Engineer: The nanobody covers a patch of strands and loops on a bacterial phosphoesterase, where acidic side chains lie among hydrophobic ones and exposed backbone.

The target sequence is: MKIGVISDTHGHVPEEALAALAGVEHILHAGDVGPMAVIQKLECIAPVTAVRGNTDHGIDLPETAVFERGEIKFLLHHIVDYPKPTGSAAEAIKEYQPDVVVFGHTHMPCDEDSDGLRWLNPGSAAQPRGLHPASIMLIEVGESLGTQLVVLDRELPA

The starting nanobody is: QLQLVESGGGLVQPGGSLRLSCAASGFSFKLYDMAWVRQPHGKGLEYIATIRFKGRSTWYSDSVKGRFTISRDNAKNTLYLQMNSLKPEDTAMYYCARLRFNFGDYELEYKGQGTQVTVSS

A model of the two together, with the target as the first chain:
Amino acid sequence: MKIGVISDTHGHVPEEALAALAGVEHILHAGDVGPMAVIQKLECIAPVTAVRGNTDHGIDLPETAVFERGEIKFLLHHIVDYPKPTGSAAEAIKEYQPDVVVFGHTHMPCDEDSDGLRWLNPGSAAQPRGLHPASIMLIEVGESLGTQLVVLDRELPA
Amino acid sequence: QLQLVESGGGLVQPGGSLRLSCAASGFSFKLYDMAWVRQPHGKGLEYIATIRFKGRSTWYSDSVKGRFTISRDNAKNTLYLQMNSLKPEDTAMYYCARLRFNFGDYELEYKGQGTQVTVSS
């Protein structure tokens, strides 16, 4: 099972992101989507599970979503205050008891362990911050669990 | 804080058996492929057994196949190695290791402090 993870699109899905998502069986969107046209565009590739972010006004998306595959529970929540979750993120983690937390907001990629959880942030597909290029993430759930950050800007310094 | 703590090593006669344990903490153990690696004195690391994160798929080096059994208990965050029919050439420091699978790459990410196994008359 190959899963695409994208976040912080803010109304724009680059063509390189669509190409990198080709062949995935599901897409997780960790929030700050922009208009529903973004979801519809991603749905041309695969089914989408999405949450709303702090800039998503008037869009019918939940604050928290759960996605399960291969005996792994993924919790999607846009703002988690990694590594010490607070508020509704902390409540959702307690309620759903996930294995993996998928988040956004920071526009910076993350793949780390803390407090018995694996924390994933794909970065921003459209609006990267700091020294990080635009990115998405791929997850493979099979005999092994694999993750891969996919850089969308190939002009990174050597 | 990530930790891997091996135990169960010791001195044993040829033909004997030992069971190694590795207690894991500070990470989601059930999400990671795990390995036992060993290092004979003055030699490099040798992968001897691996187990996929679900516990259903295993691999063994030819040197231990049929004699050693790797297993895991994801509820207890524990990795095991059952070693039977031990030989003097099995004498080594044995390490529990966490593996990372990154699409096309499979790397030893962390190993513990090790437990010594000595097979001698």

Analyst: All structures and outcomes here are computed predictions, untested by experiment. Numbering runs sequentially along each chain, with no antibody scheme. Each round starts from the parent, the best design so far.

Engineer: Is Y32D/D33E in the binder harmful or helpful?

Analyst: Very harmful, by prediction. In the parent, Tyr32 hydrogen-bonds to target Asp113 and rests against it and Arg118, while Asp33 bonds to target Ser144. The variant cannot be placed reliably, so its contacts are unknown. An acid beside Asp113 may be repelled.

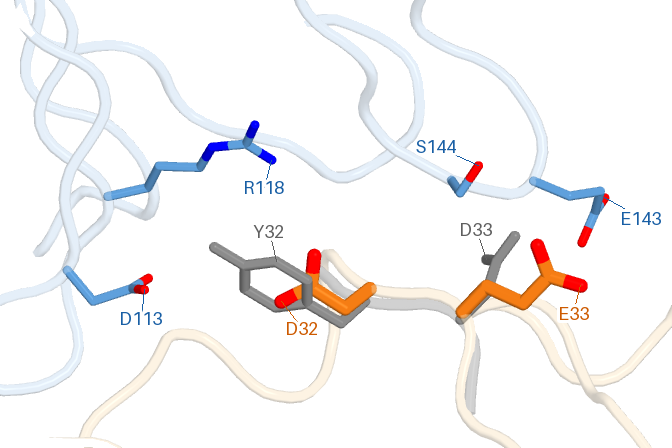
Y32D/D33E near target Asp113, Arg118 and Ser144, with old side chains gray, new ones orange and target residues blue. Only one of the repeated predictions is pictured each time, with dashes for its possible hydrogen bonds; the discussion ignores those that don't recur across predictions.

Engineer: Does Y32K/R52Y hurt binding?

Analyst: Yes, predicted binding falls sharply. Besides Tyr32, this replaces Arg52, which touches target Glu143 and hydrogen-bonds to Ser144. Again no dependable pose emerges. With both charges faring badly at position 32, the ring may matter, though neither substitution comes alone.

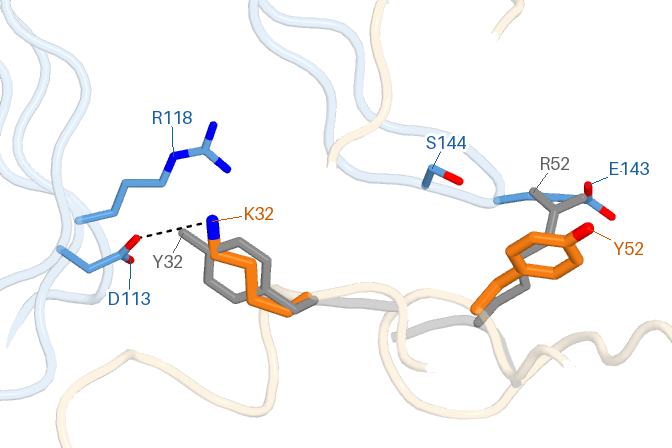
Y32K/R52Y near target Asp113, Arg118, Glu143 and Ser144.

Engineer: True or false: relative to the parent, S28R/F53Y would favor binding.

Analyst: True, as modelled, and this becomes the parent. Ser28 only grazes the target, whereas Arg28 forms a salt bridge with its Asp99 and a hydrogen bond to its Gly116 backbone. Tyr53 keeps the ring against target Ile72, Glu143, Ser144 and Leu145 and adds a bond to the Gly142 backbone. Either set of new polar contacts could explain the gain.

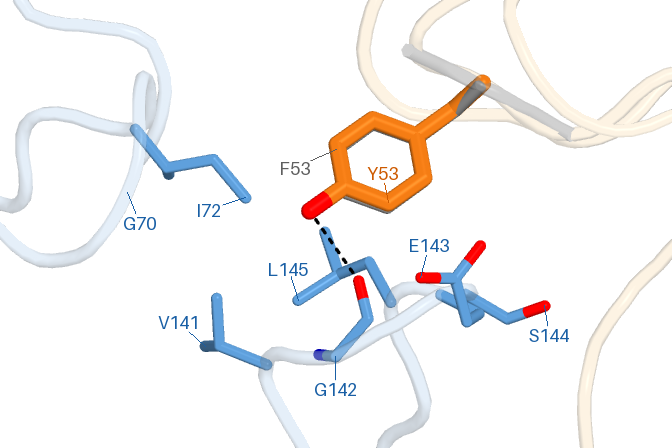
F53Y beside target Ile72 and the stretch from Val141 to Leu145.

Engineer: Does R28T/Y53F make a better or a worse binder?

Analyst: A much worse one, in the prediction. Thr28 bonds to the target backbone from Gly116 to Arg118 but gives up the Asp99 salt bridge. Phe53 loses its bond to target Gly142, although binder Lys54 picks one up. These backbone bonds seem a poor replacement for what arginine and tyrosine supply.

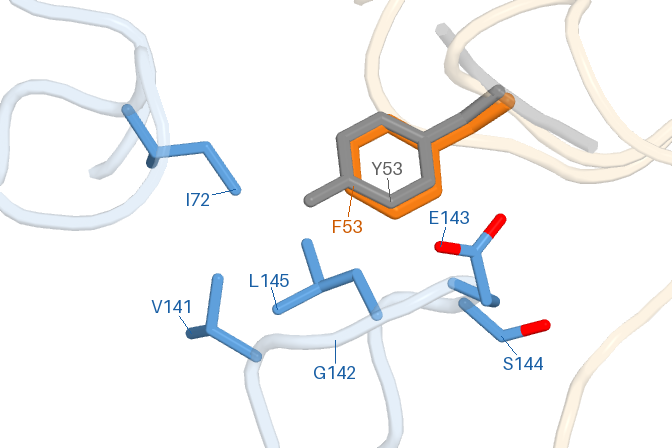
Y53F beside target Ile72, Gly142, Glu143 and Leu145.

Engineer: Is K54R/Y106H harmful or helpful?

Analyst: Helpful, the predictions say, and both carry forward. Lys54 scarcely reaches target Gly142, while Arg54 lies against target Gly70 and hydrogen-bonds to its backbone. His106 preserves the tyrosine's bond to target Ser144. The new contact suggests that arginine's reach is useful, but the pair's effects are not separated.

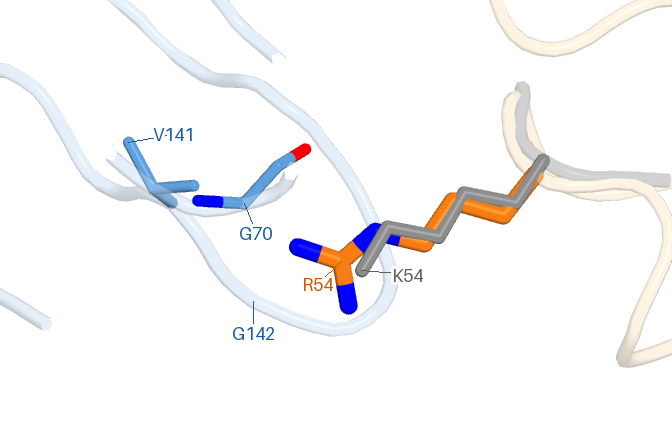
K54R near target Gly70, Val141 and Gly142.

Engineer: Does R98I/F103Y hurt binding?

Analyst: Yes, it is expected to. Ile98 loses the arginine's salt bridge to target Asp113, though binder Arg100 gains one there. Phe103 lies across target Leu138 to Glu140 and Gly146 to Gln148, whereas Tyr103 retains only Gln148. That strand surface may have no good place for a hydroxyl.

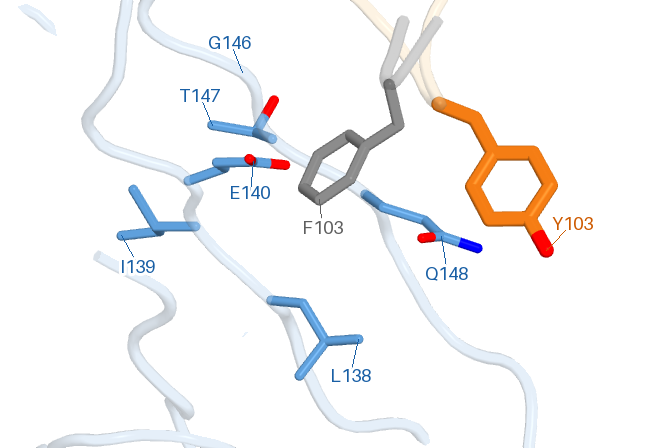
F103Y with target Leu138 to Glu140 and Gly146 to Gln148.

Engineer: True or false: K30S/R54K would favor binding.

Analyst: False; modelled binding weakens. Lys30 makes a salt bridge with target Asp99 and bonds to the Glu71 backbone, while the short Ser30 holds no lasting contact. Returning to Lys54 also sacrifices the bond to target Gly70. Both losses plausibly contribute.

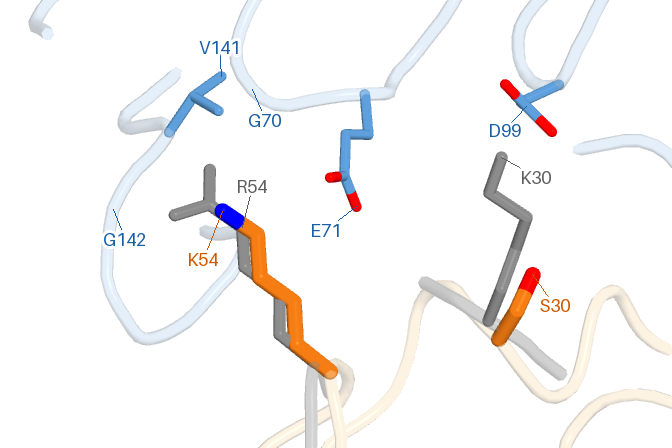
K30S/R54K near target Gly70, Glu71, Asp99 and Gly142.

Engineer: Is the binder better or worse with R52A/F101Q?

Analyst: Worse, as computed. Ala52 loses the hydrogen bond to target Ser144 and hardly meets Glu143. Gln101 still covers target Ser144 to Gly146, as the phenylalanine does, and adds a main-chain bond with Thr147. That apparently cannot offset losing the arginine, the ring, or both.

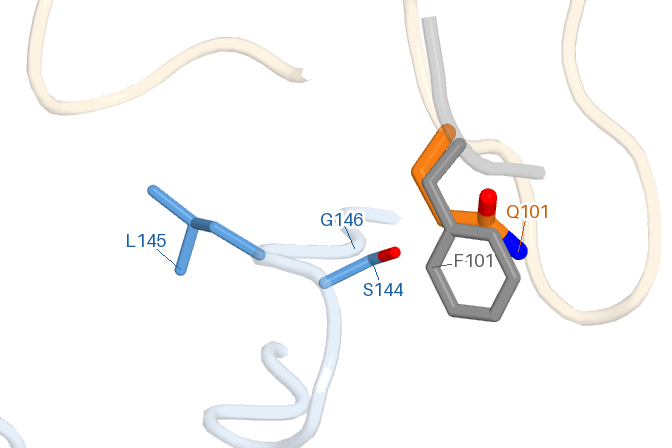
F101Q against target Ser144, Leu145 and Gly146.

Engineer: Is R28L/R52Y harmful or helpful?

Analyst: Harmful, by prediction. Leu28 still touches target Asp99 but lacks the arginine's salt bridge and its bonds to the Pro98 and Gly116 backbone. Tyr52 stays against target Glu143 without bonding to Ser144. Bulk alone seems insufficient on these polar patches.

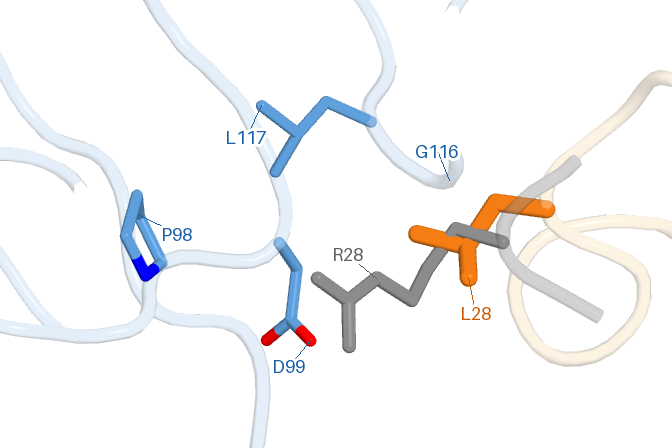
R28L near target Pro98, Asp99 and Gly116.

Engineer: Does L31Y/F103H hurt binding?

Analyst: Yes, severely in the prediction. Leu31 nestles among target Ile72, Asp99, Val100, Arg118 and Leu145, and Phe103 covers the strands around target Ile139 and Thr147. The variant has no trustworthy placement. Tyrosine might crowd the first site, and histidine may be too polar for the second.

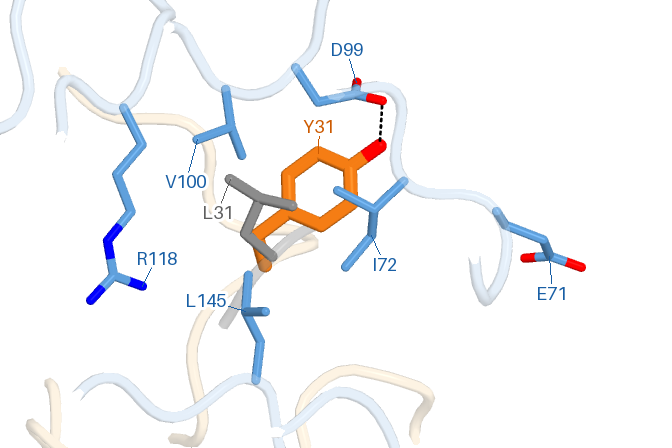
L31Y among target Ile72, Asp99, Val100, Arg118 and Leu145.

Engineer: True or false: Y32E/F101S would favor binding.

Analyst: False; it is predicted to disfavor binding. Glu32 gains a salt bridge with target Arg118, but trades the tyrosine's hydrogen bond to Asp113 for a likely repulsion. Ser101 merely brushes the target stretch from Ser144 to Gly146 that Phe101 covers, so lost packing may add to the cost.

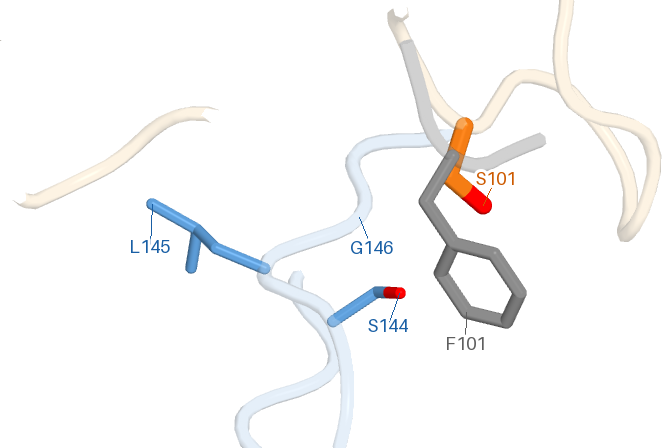
F101S beside target Ser144, Leu145 and Gly146.

Engineer: Does L31I/R52N make a better or a worse binder?

Analyst: A better one, as modelled, and it becomes the parent. Ile31 keeps the leucine's target neighbors except Val100. Asn52 exchanges the bond to target Ser144 for one to the Glu143 backbone. Nearby, binder Tyr53 shifts its bond from target Gly142 to Gly70 and leaves Leu145, while binder Arg54 gains Gly142 and Glu71. A compact amide may let this loop settle better, though isoleucine could also be responsible.

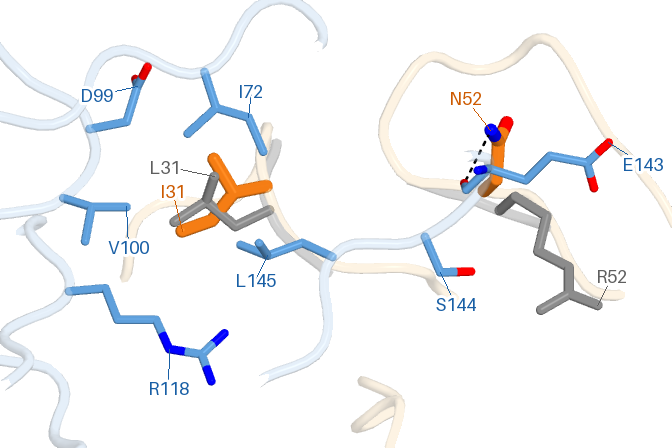
L31I/R52N with target Ile72, Asp99, Arg118, Glu143 and Ser144.

Engineer: Is N52K/R54Y harmful or helpful?

Analyst: Harmful to predicted binding. Lys52 gains a salt bridge with target Glu143 but loses the bond to its backbone. Tyr54 leans on target Gly70, Glu71 and Glu143 without the arginine's bond to Gly142, and binder Arg56 loses its salt bridge to Glu71. A new charge pair need not repay the contacts it displaces.

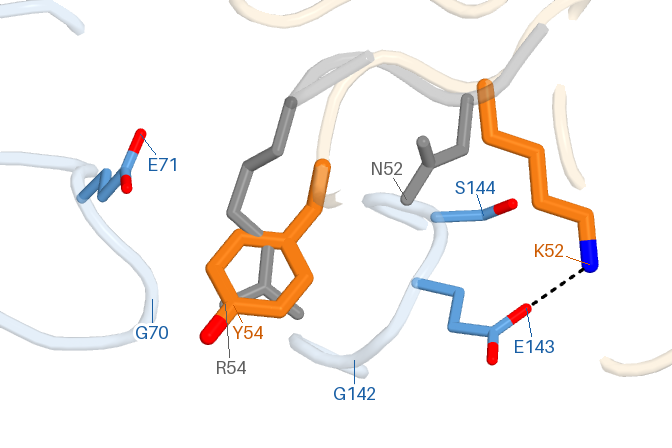
N52K/R54Y near target Gly70, Glu71, Gly142 and Glu143.

Engineer: Does F27Y/I31V hurt binding?

Analyst: Yes, computed binding declines. Tyr27 rests on target Asp113 just as Phe27 does. Val31, a carbon shorter than isoleucine, keeps target Ile72 and Arg118 but loses Asp99 and Leu145. Underfilling that site is a plausible cause, although Tyr27 cannot be excluded.

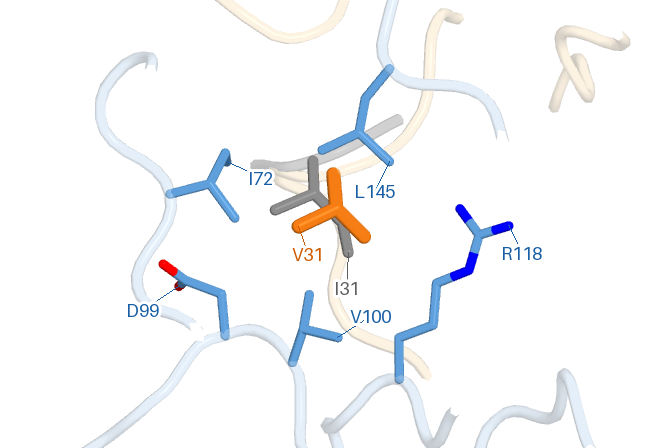
I31V among target Ile72, Asp99, Arg118 and Leu145.

Engineer: True or false: Y53S/F103L would favor binding.

Analyst: False; a large loss is predicted. Ser53 gives up the tyrosine's bond to target Gly70 and its packing with Ile72, Glu143 and Ser144. Leu103 keeps target Glu140, Gly146 and Gln148 but loses Leu138, Ile139 and Thr147. The smaller side chains probably cannot cover what the rings do.

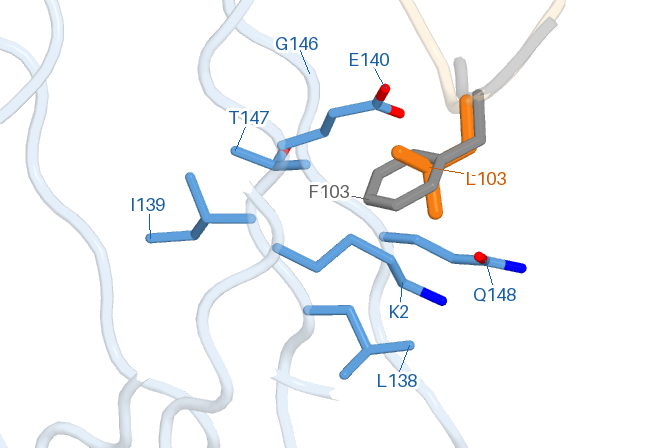
F103L with target Leu138 to Glu140 and Gly146 to Gln148.

Engineer: Is the binder better or worse with I31K/R100H?

Analyst: Far worse, by prediction, with no reliable pose to inspect. Lys31 would bring a charge to where isoleucine meets target Ile72 and Leu145. His100 replaces an arginine that forms a salt bridge with target Asp111 and bonds to Thr147. Either could be costly.

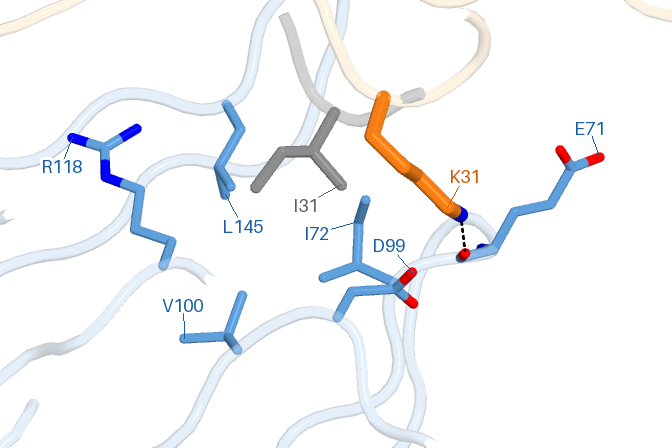
I31K among target Ile72, Asp99, Arg118 and Leu145.

Engineer: Is Y53L/R100E harmful or helpful?

Analyst: Very harmful, as modelled. Leu53 touches target Ser144 and Leu145 but loses Ile72, Glu143 and the Gly70 bond. Glu100 has no stable partner. Although Arg100 sits near the like-charged target Arg118, its links to Asp111 and Thr147 may outweigh that repulsion.

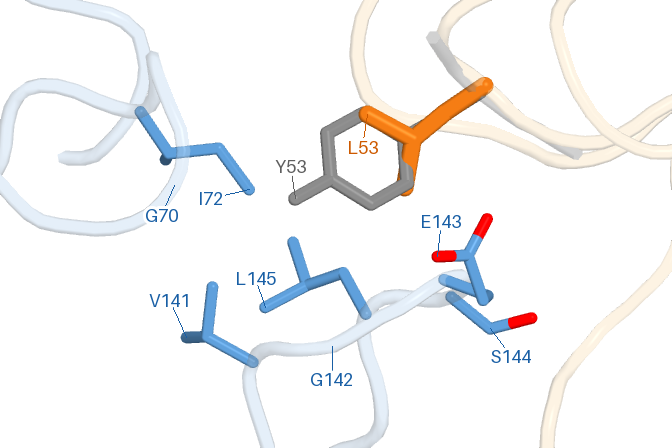
Y53L near target Gly70, Ile72, Glu143, Ser144 and Leu145.

Engineer: Which design is best overall?

Analyst: The one carrying S28R/L31I/R52N/F53Y/K54R/Y106H. It is predicted to bind far better than the start, with a confidently modelled interface.

Its sequence is: QLQLVESGGGLVQPGGSLRLSCAASGFRFKIYDMAWVRQPHGKGLEYIATINYRGRSTWYSDSVKGRFTISRDNAKNTLYLQMNSLKPEDTAMYYCARLRFNFGDHELEYKGQGTQVTVSS

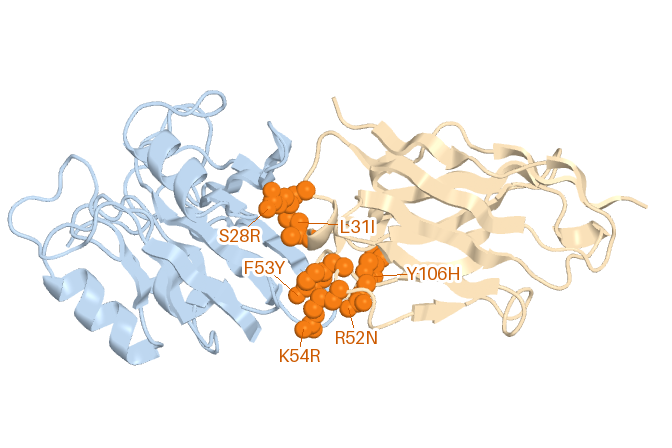
The whole final complex, with the target pale blue, the binder pale orange and side chains that differ from the start as orange spheres.

Engineer: What does this target want from a binder?

Analyst: The predictions favor basic side chains facing its acids: binder Arg28 and Lys30 at target Asp99, Arg56 at Glu71, Arg98 at Asp113 and Arg100 at Asp111. They also favor hydrogen-bond donors that reach the backbone of its loops, as binder Asn52, Tyr53 and Arg54 do, while Asp33 and His106 bond to target Ser144.

For packing, they favor a branched hydrophobic residue the size of isoleucine at binder position 31, tyrosines at 32 and 53, and phenylalanines at 101 and 103. Because the substitutions come in pairs, each preference is an inference. Designs are predicted to fare worse when they shrink those rings, make 103 more polar, put a charge at 31 or 32, overfill or underfill 31, or remove the positive charge at 28, 30, 98 or 100.